# Shaping a nanobody interface against a Sel1 repeat protein

The target was a Sel1 repeat family protein from Enterobacteriaceae.

Target sequence: MIRKHNFFLLCGCVLYLLYGGTVRASTIPVAERVIQHGFPTQPAALAEVTQSLFQEYSRSDNPLSLVFYAYGMLRQADYFLTASDLIRASEYAKTGFFYLDEAVELHEDDPKIRYLRARVDAWLASDLGRCVITLNDTALMLNNAQGFSVGLVEHIKGMRYRALLSCKRSQQAKTLLSEIKKQDPDAAAALESGSAPEWDMTEVTQIVLPLVKGK

Starting nanobody, numbered sequentially along the chain: EVQLVESGGGLVKPGGSLRLSCAASGFTVSKYNFAWFRQAPGKEREFVSAIERDGVTNYARSVKGRFTISRDNAKNSLYLQMNSLRAEDTAVYYCAAVLSLFTFLKPEDFHYWGQGTLVTVSS

The predicted pose of the binder on its target:
Amino acid sequence: MIRKHNFFLLCGCVLYLLYGGTVRASTIPVAERVIQHGFPTQPAALAEVTQSLFQEYSRSDNPLSLVFYAYGMLRQADYFLTASDLIRASEYAKTGFFYLDEAVELHEDDPKIRYLRARVDAWLASDLGRCVITLNDTALMLNNAQGFSVGLVEHIKGMRYRALLSCKRSQQAKTLLSEIKKQDPDAAAALESGSAPEWDMTEVTQIVLPLVKGK
Amino acid sequence: EVQLVESGGGLVKPGGSLRLSCAASGFTVSKYNFAWFRQAPGKEREFVSAIERDGVTNYARSVKGRFTISRDNAKNSLYLQMNSLRAEDTAVYYCAAVLSLFTFLKPEDFHYWGQGTLVTVSS
Repeated sequence: MIRKHNFFLLCGCVLYLLYGGTVRASTIPVAERVIQHGFPTQPAALAEVTQSLFQEYSRSDNPLSLVFYAYGMLRQADYFLTASDLIRASEYAKTGFFYLDEAVELHEDDPKIRYLRARVDAWLASDLGRCVITLNDTALMLNNAQGFSVGLVEHIKGMRYRALLSCKRSQQAKTLLSEIKKQDPDAAAALESGSAPEWDMTEVTQIVLPLVKGK
Repeated sequence: EVQLVESGGGLVKPGGSLRLSCAASGFTVSKYNFAWFRQAPGKEREFVSAIERDGVTNYARSVKGRFTISRDNAKNSLYLQMNSLRAEDTAVYYCAAVLSLFTFLKPEDFHYWGQGTLVTVSS
């Protein structure tokens, strides 16, 4: 897997927003580096960052570190698929999904953690069987849509559209896509092309950064 | 050895049809995600269509409704049916494959590529 390290590419402005213009020691510095620079693409560096995220979770009890650990395990599983190491790919994927689900289970009242699960699950291959989880996650988030900005609601609808396709619910997917197209034709076109969207500043500022501070 | 070989390109008039084939060897095509990409002269390679190993398909906006991707597991082959062809469809078309947990990937995510087949749409 080439060039997925840009998933969370951010500049020094992130640290400024977190700490009100002063640099302070972080309780989750590994997660913050992932926010700023993304995950490493080299397998050994990816493995090291992923292990450091679990150690960071163990010390901080911060769910963002646990979610990022799960992300790192899934990225390593993808590397092992590429290397035709199907046993390790399966082991790493199962571990990643277990801890992604653990993070949501431990924080059921926090929609930001649920958003982070859906953000991965919506773009998974359908034979991994996680589309029903995404349908449930996006339904819960959309039933409380006033808790999200208009931009986040659009992202959640996009994730739900992907899950409807993955679950073979084509008519519901077509209906939702038509709804999205009325509000934002460019977003609908991007969804139709099937590209996983890059993380944008709305997601970073409204989902990811609040979790760094324990909100 | 893993190999992808495209065929079926050629010259066609606007409004015409072509069917591209991609023969896979050293793979079991039912286990891979496949895509067609294309590259026009002087442009970057762009996504055309994908088929996941479980049959879920996706299309670029510019080709949706005109192109159909399909797979024949028994023949270990991938196809792109191109209808209502336009001058802007002129490009070298590439077949690509990857094993991944994820769907709808960018060109840099694919690890196996064919050599390409030229499609020219001209009056």

All structures and binding effects here were computed and would need confirming by experiment.

## CDR2 and CDR3 contacts

The first candidate made V56I+L101D in the starting design, the initial template. Binder Val56 grazed target Ser126 and Lys168, while Leu101 nestled among target Leu74, Leu81 and Leu128, its backbone hydrogen-bonded to Asp78 and Ala125. After these edits, the binder showed a large loss in predicted affinity. No reliable pose emerged. Burying a charge among leucines was a plausible cause, though this candidate did not separate the edits.

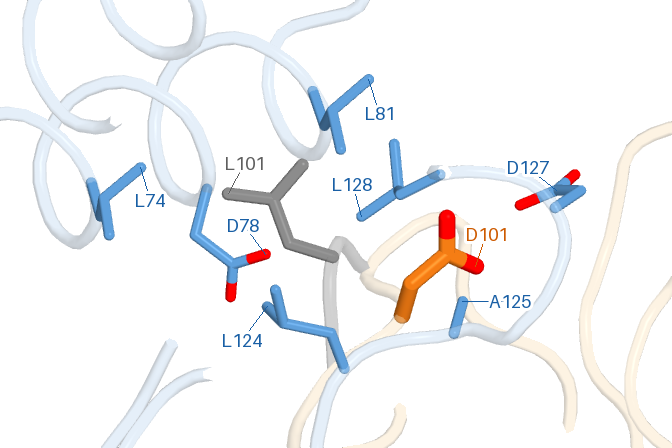
L101D laid onto the template's pose near target Leu74, Leu81 and Leu128, with the old side chain gray, the new one orange and target residues blue. Each close-up shows one of several predicted models, with close polar atoms joined by dashes; some don't hold up in repeat predictions, and the text doesn't count them.

N58F replaced a CDR2 asparagine that only brushed target Arg162 and the stretch from Leu191 to Gly194. Its modelled binding outperformed the template's. Phe58 lay against target Arg162, Leu165, Ser193 and Gly194, suggesting that the broad ring covered a surface the small amide had left open. This candidate became the template.

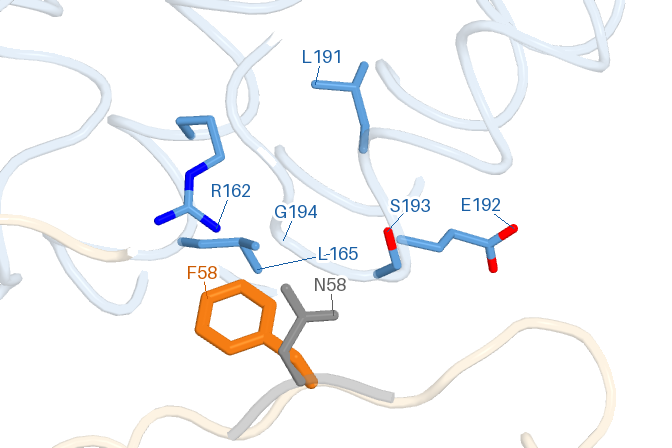
N58F beside target Arg162, Leu165, Ser193 and Gly194.

T103R changed a CDR3 threonine whose backbone hydrogen-bonded to that of target Trp123. The edit was predicted to be strongly affinity-reducing. Arg103 kept that bond and added others to target Leu124 and Ser126, but came close to target Arg162. Repulsion between the positive charges probably outweighed the additions.

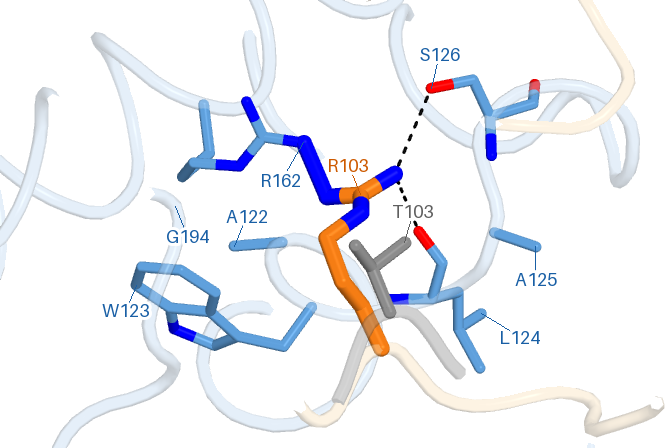
T103R among target Trp123, Leu124, Ser126 and Arg162.

Next came V56I alone, where the valine skimmed target Ser126, Leu165 and Lys168. This variant was predicted to bind far better and became the template. Ile56 settled against target Leu165, and binder Tyr59 and Arg61 gained a backbone hydrogen bond and a salt bridge with target Glu192 and Asp186, respectively. The extra carbon likely improved the hydrophobic fit, and the result pointed to L101D as the first candidate's problem.

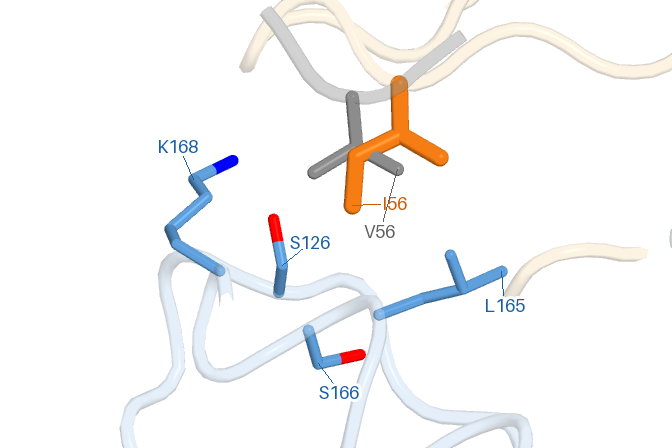
V56I near target Ser126, Leu165 and Lys168.

## The target's N-terminal segment and the Ser126 region

H111Y altered a CDR3 histidine resting on target Thr82. The affinity prediction was a steep decline from the template. Tyr111 kept that contact and reached target Arg3, which binder Phe104 no longer touched. This exchange did not explain so large a loss.

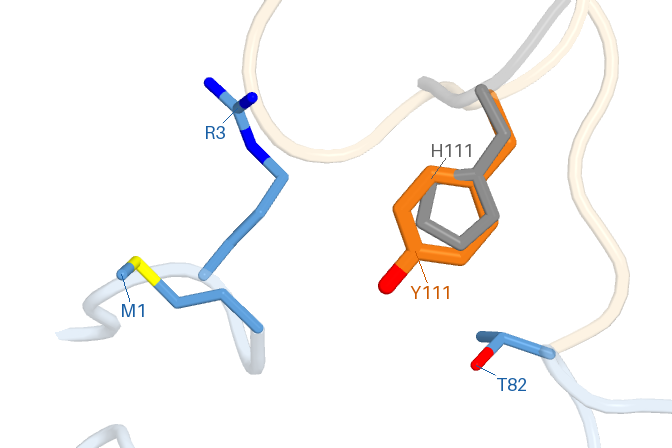
H111Y with target Met1, Arg3 and Thr82.

E52R reversed the charge of a CDR2 glutamate that formed a salt bridge with target Arg162. Predicted affinity went down sharply. Arg52 hydrogen-bonded to target Ser166 but sat near Arg162, so repulsion between like charges was again the likely cost.

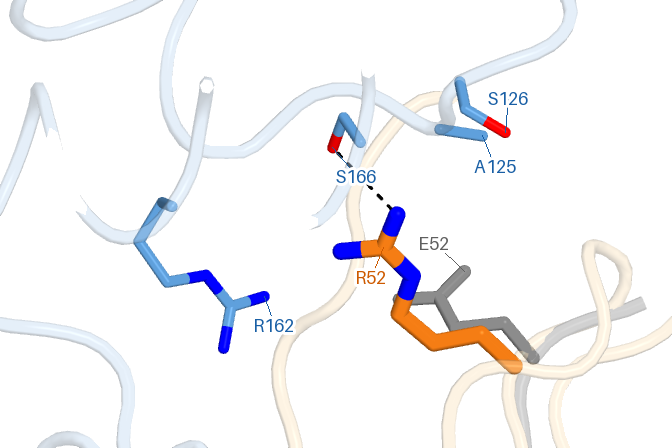
E52R near target Ser126, Arg162 and Ser166.

F104Y added a hydroxyl to a CDR3 ring that contacted target Arg3, Phe7 and Ala196. After the edit, the binder showed a loss in computed affinity. Tyr104 only grazed Arg3 and Ala196, and binder Tyr59 lost its backbone bond to target Glu192. The more polar ring may have seated poorly in this template's arrangement.

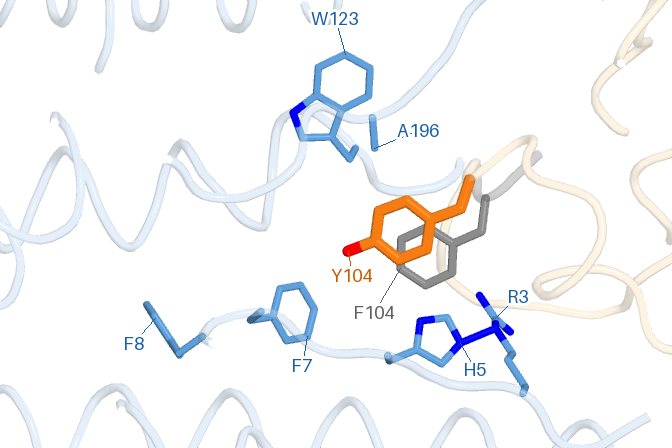
F104Y among target Arg3, Phe7, Trp123 and Ala196.

D54K replaced a CDR2 aspartate hydrogen-bonded to target Ser126. Its predicted binding fell short of the template's. Lys54 gave up that bond and leaned on target Asp127. A long, positive side chain probably suited this spot less well, with target Lys168 nearby.

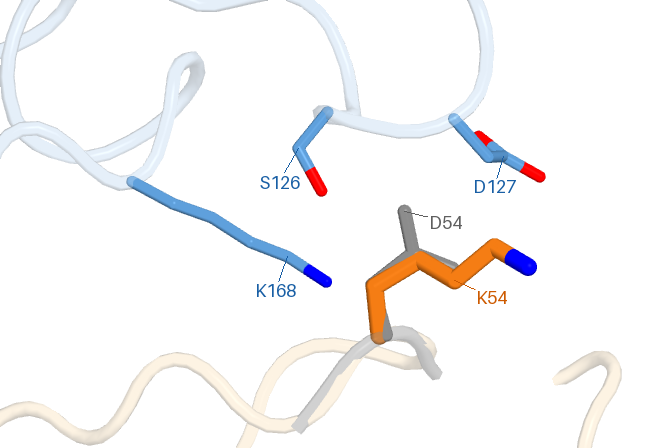
D54K beside target Ser126, Asp127 and Lys168.

D109Y changed a CDR3 aspartate lying against target Arg3. The edit was computed to be affinity-reducing. Tyr109 contacted target Lys4 instead, and binder Phe104 also parted from Arg3. Removing a negative charge beside this basic segment may have contributed.

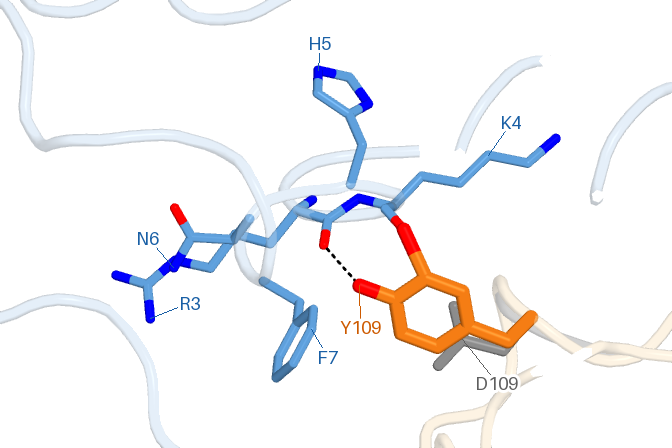
D109Y along target Arg3, Lys4 and His5.

## CDR3 at the Asp78 helix

S100N+T103R edited binder Ser100, which hydrogen-bonded to target Asp78, and Thr103, which bonded to target Arg162 and the Trp123 backbone. The variant was predicted to bind far worse. It could not be placed confidently on the target. T103R had already been costly alone, so the effect of S100N remained unknown.

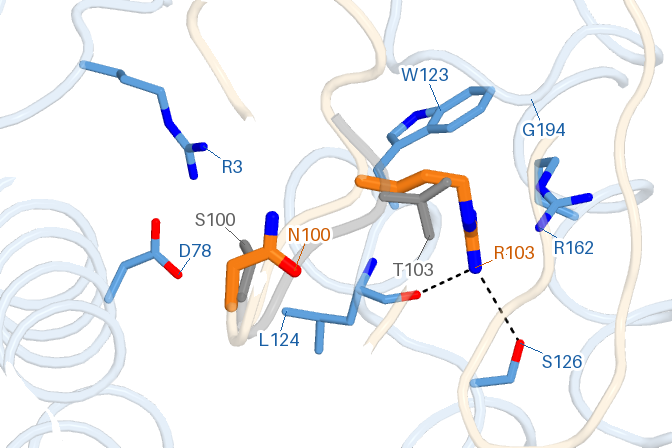
S100N+T103R with target Asp78, Trp123 and Arg162.

L101R replaced the binder leucine enclosed by target Ala77, Asp78, Leu81 and Leu128. The computed affinity marked a large decline from the template, and no dependable pose was found. Together with the Asp101 candidate, this suggested that the largely hydrophobic pocket accepted neither charge, even with acidic Asp78 available to an arginine.

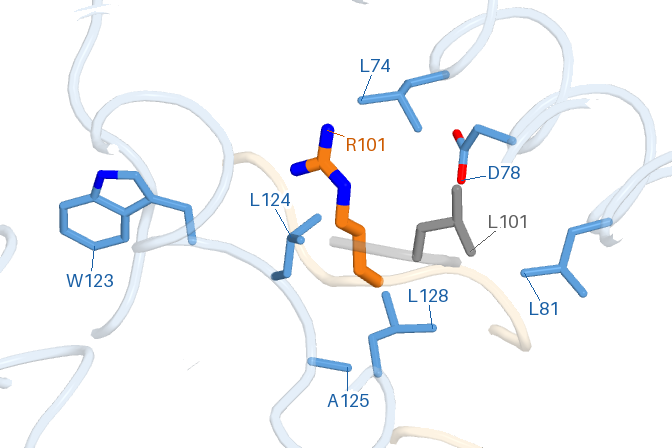
L101R among target Leu74, Asp78, Leu81 and Leu128.

S100G removed the binder side chain that hydrogen-bonded to target Asp78. Predicted affinity stayed about the same, and the template was retained. Gly100 made only glancing contact, while binder Phe102 gained target Tyr71. Either the serine's bond was worth little, as is common when water competes, or the new packing offset its loss.

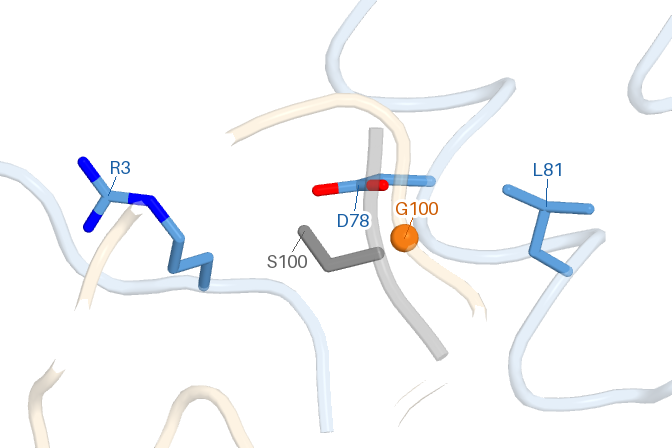
S100G near target Arg3, Asp78 and Leu81.

## Around target Arg162 and Trp123

F34M+E52L changed a CDR1 phenylalanine with no persistent target contact and the glutamate paired with target Arg162. After these edits, the binder showed a gain in predicted affinity and became the template. Met34 likewise made no lasting contact and Leu52 merely brushed Arg162, while binder Phe102 gained target Tyr71 and Arg75. Neither edit could be credited alone, and the benefit may have been indirect. The salt bridge appeared dispensable, supporting repulsion as the trouble with E52R.

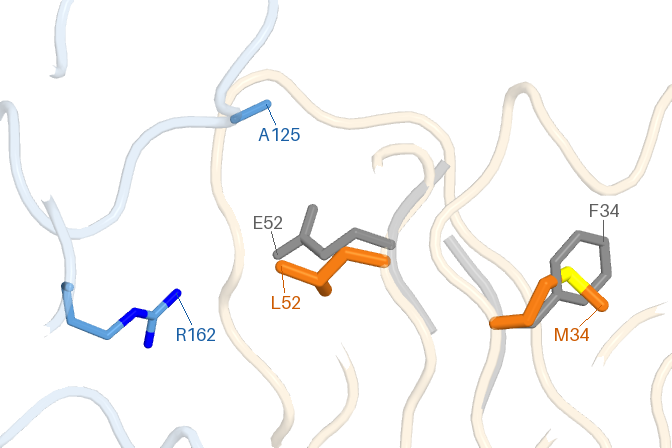
F34M+E52L with target Ala125 and Arg162.

F104Y was then made in this template, where Phe104 touched target His5, Trp123 and Ala196. Its modelled binding paralleled the template's, and the edit was not carried forward. Tyr104 stayed against Trp123 and Ala196. That retained packing may explain why a previously costly edit was tolerated in this background.

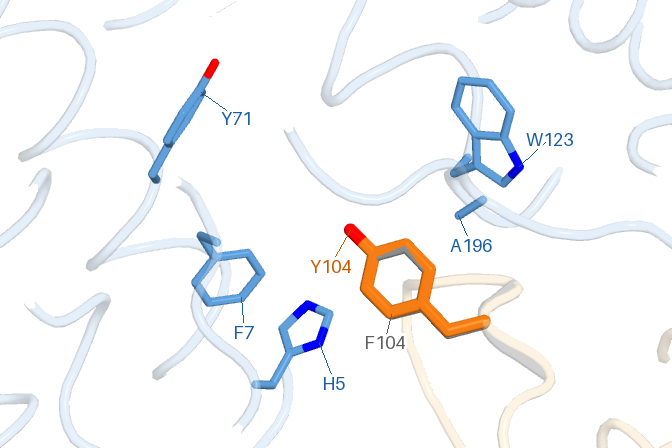
F104Y beside target His5, Trp123 and Ala196.

D54N+F58M altered binder Asp54, hydrogen-bonded to target Ser126 and through its backbone to Lys168, and Phe58, spread across target Arg162, Leu165 and Glu192 through Gly194. The pair was predicted to be strongly affinity-reducing. Asn54 held Ser126 but lost the Lys168 bond, while Met58 retained only Arg162 and Gly194. Losing the ring's coverage, the negative charge or both could have been responsible.

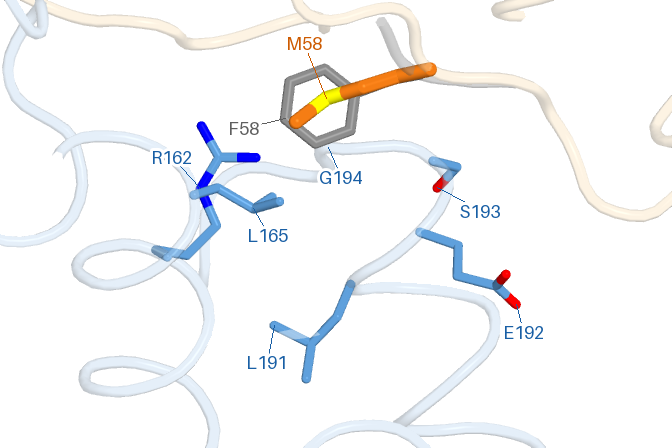
F58M near target Arg162, Leu165, Glu192 and Gly194.

## The whole interface

The best design overall carried F34M+E52L+V56I+N58F and was predicted to bind far better than the start, with a confidently modelled interface.

Final sequence: EVQLVESGGGLVKPGGSLRLSCAASGFTVSKYNMAWFRQAPGKEREFVSAILRDGITFYARSVKGRFTISRDNAKNSLYLQMNSLRAEDTAVYYCAAVLSLFTFLKPEDFHYWGQGTLVTVSS

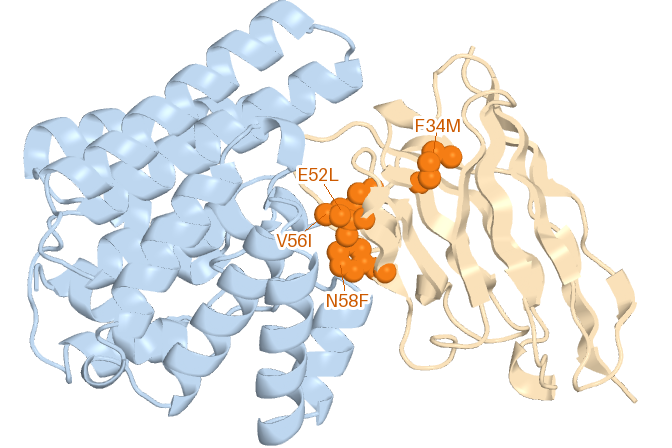
The final complex, with the target pale blue, the binder pale orange and side chains differing from the start as orange spheres.

The predictions favored hydrophobic packing in two areas. In CDR2, Ile56 and aromatic Phe58 covered the surface around target Leu165. In CDR3, Leu101 filled the pocket by target Leu74 and Leu128, Phe102 lay alongside, and small, neutral Thr103 bonded to target Trp123 and Arg162.

Among supporting binder positions, the predictions favored keeping Asp54, Asp109 and His111, with phenylalanine the safer ring at 104. Position 100 tolerated glycine, and Met34 and Leu52 were favored as a pair. They argued most clearly against a charge at binder position 101, tyrosine at 111, and arginine at 52 or 103, where it faced target Arg162.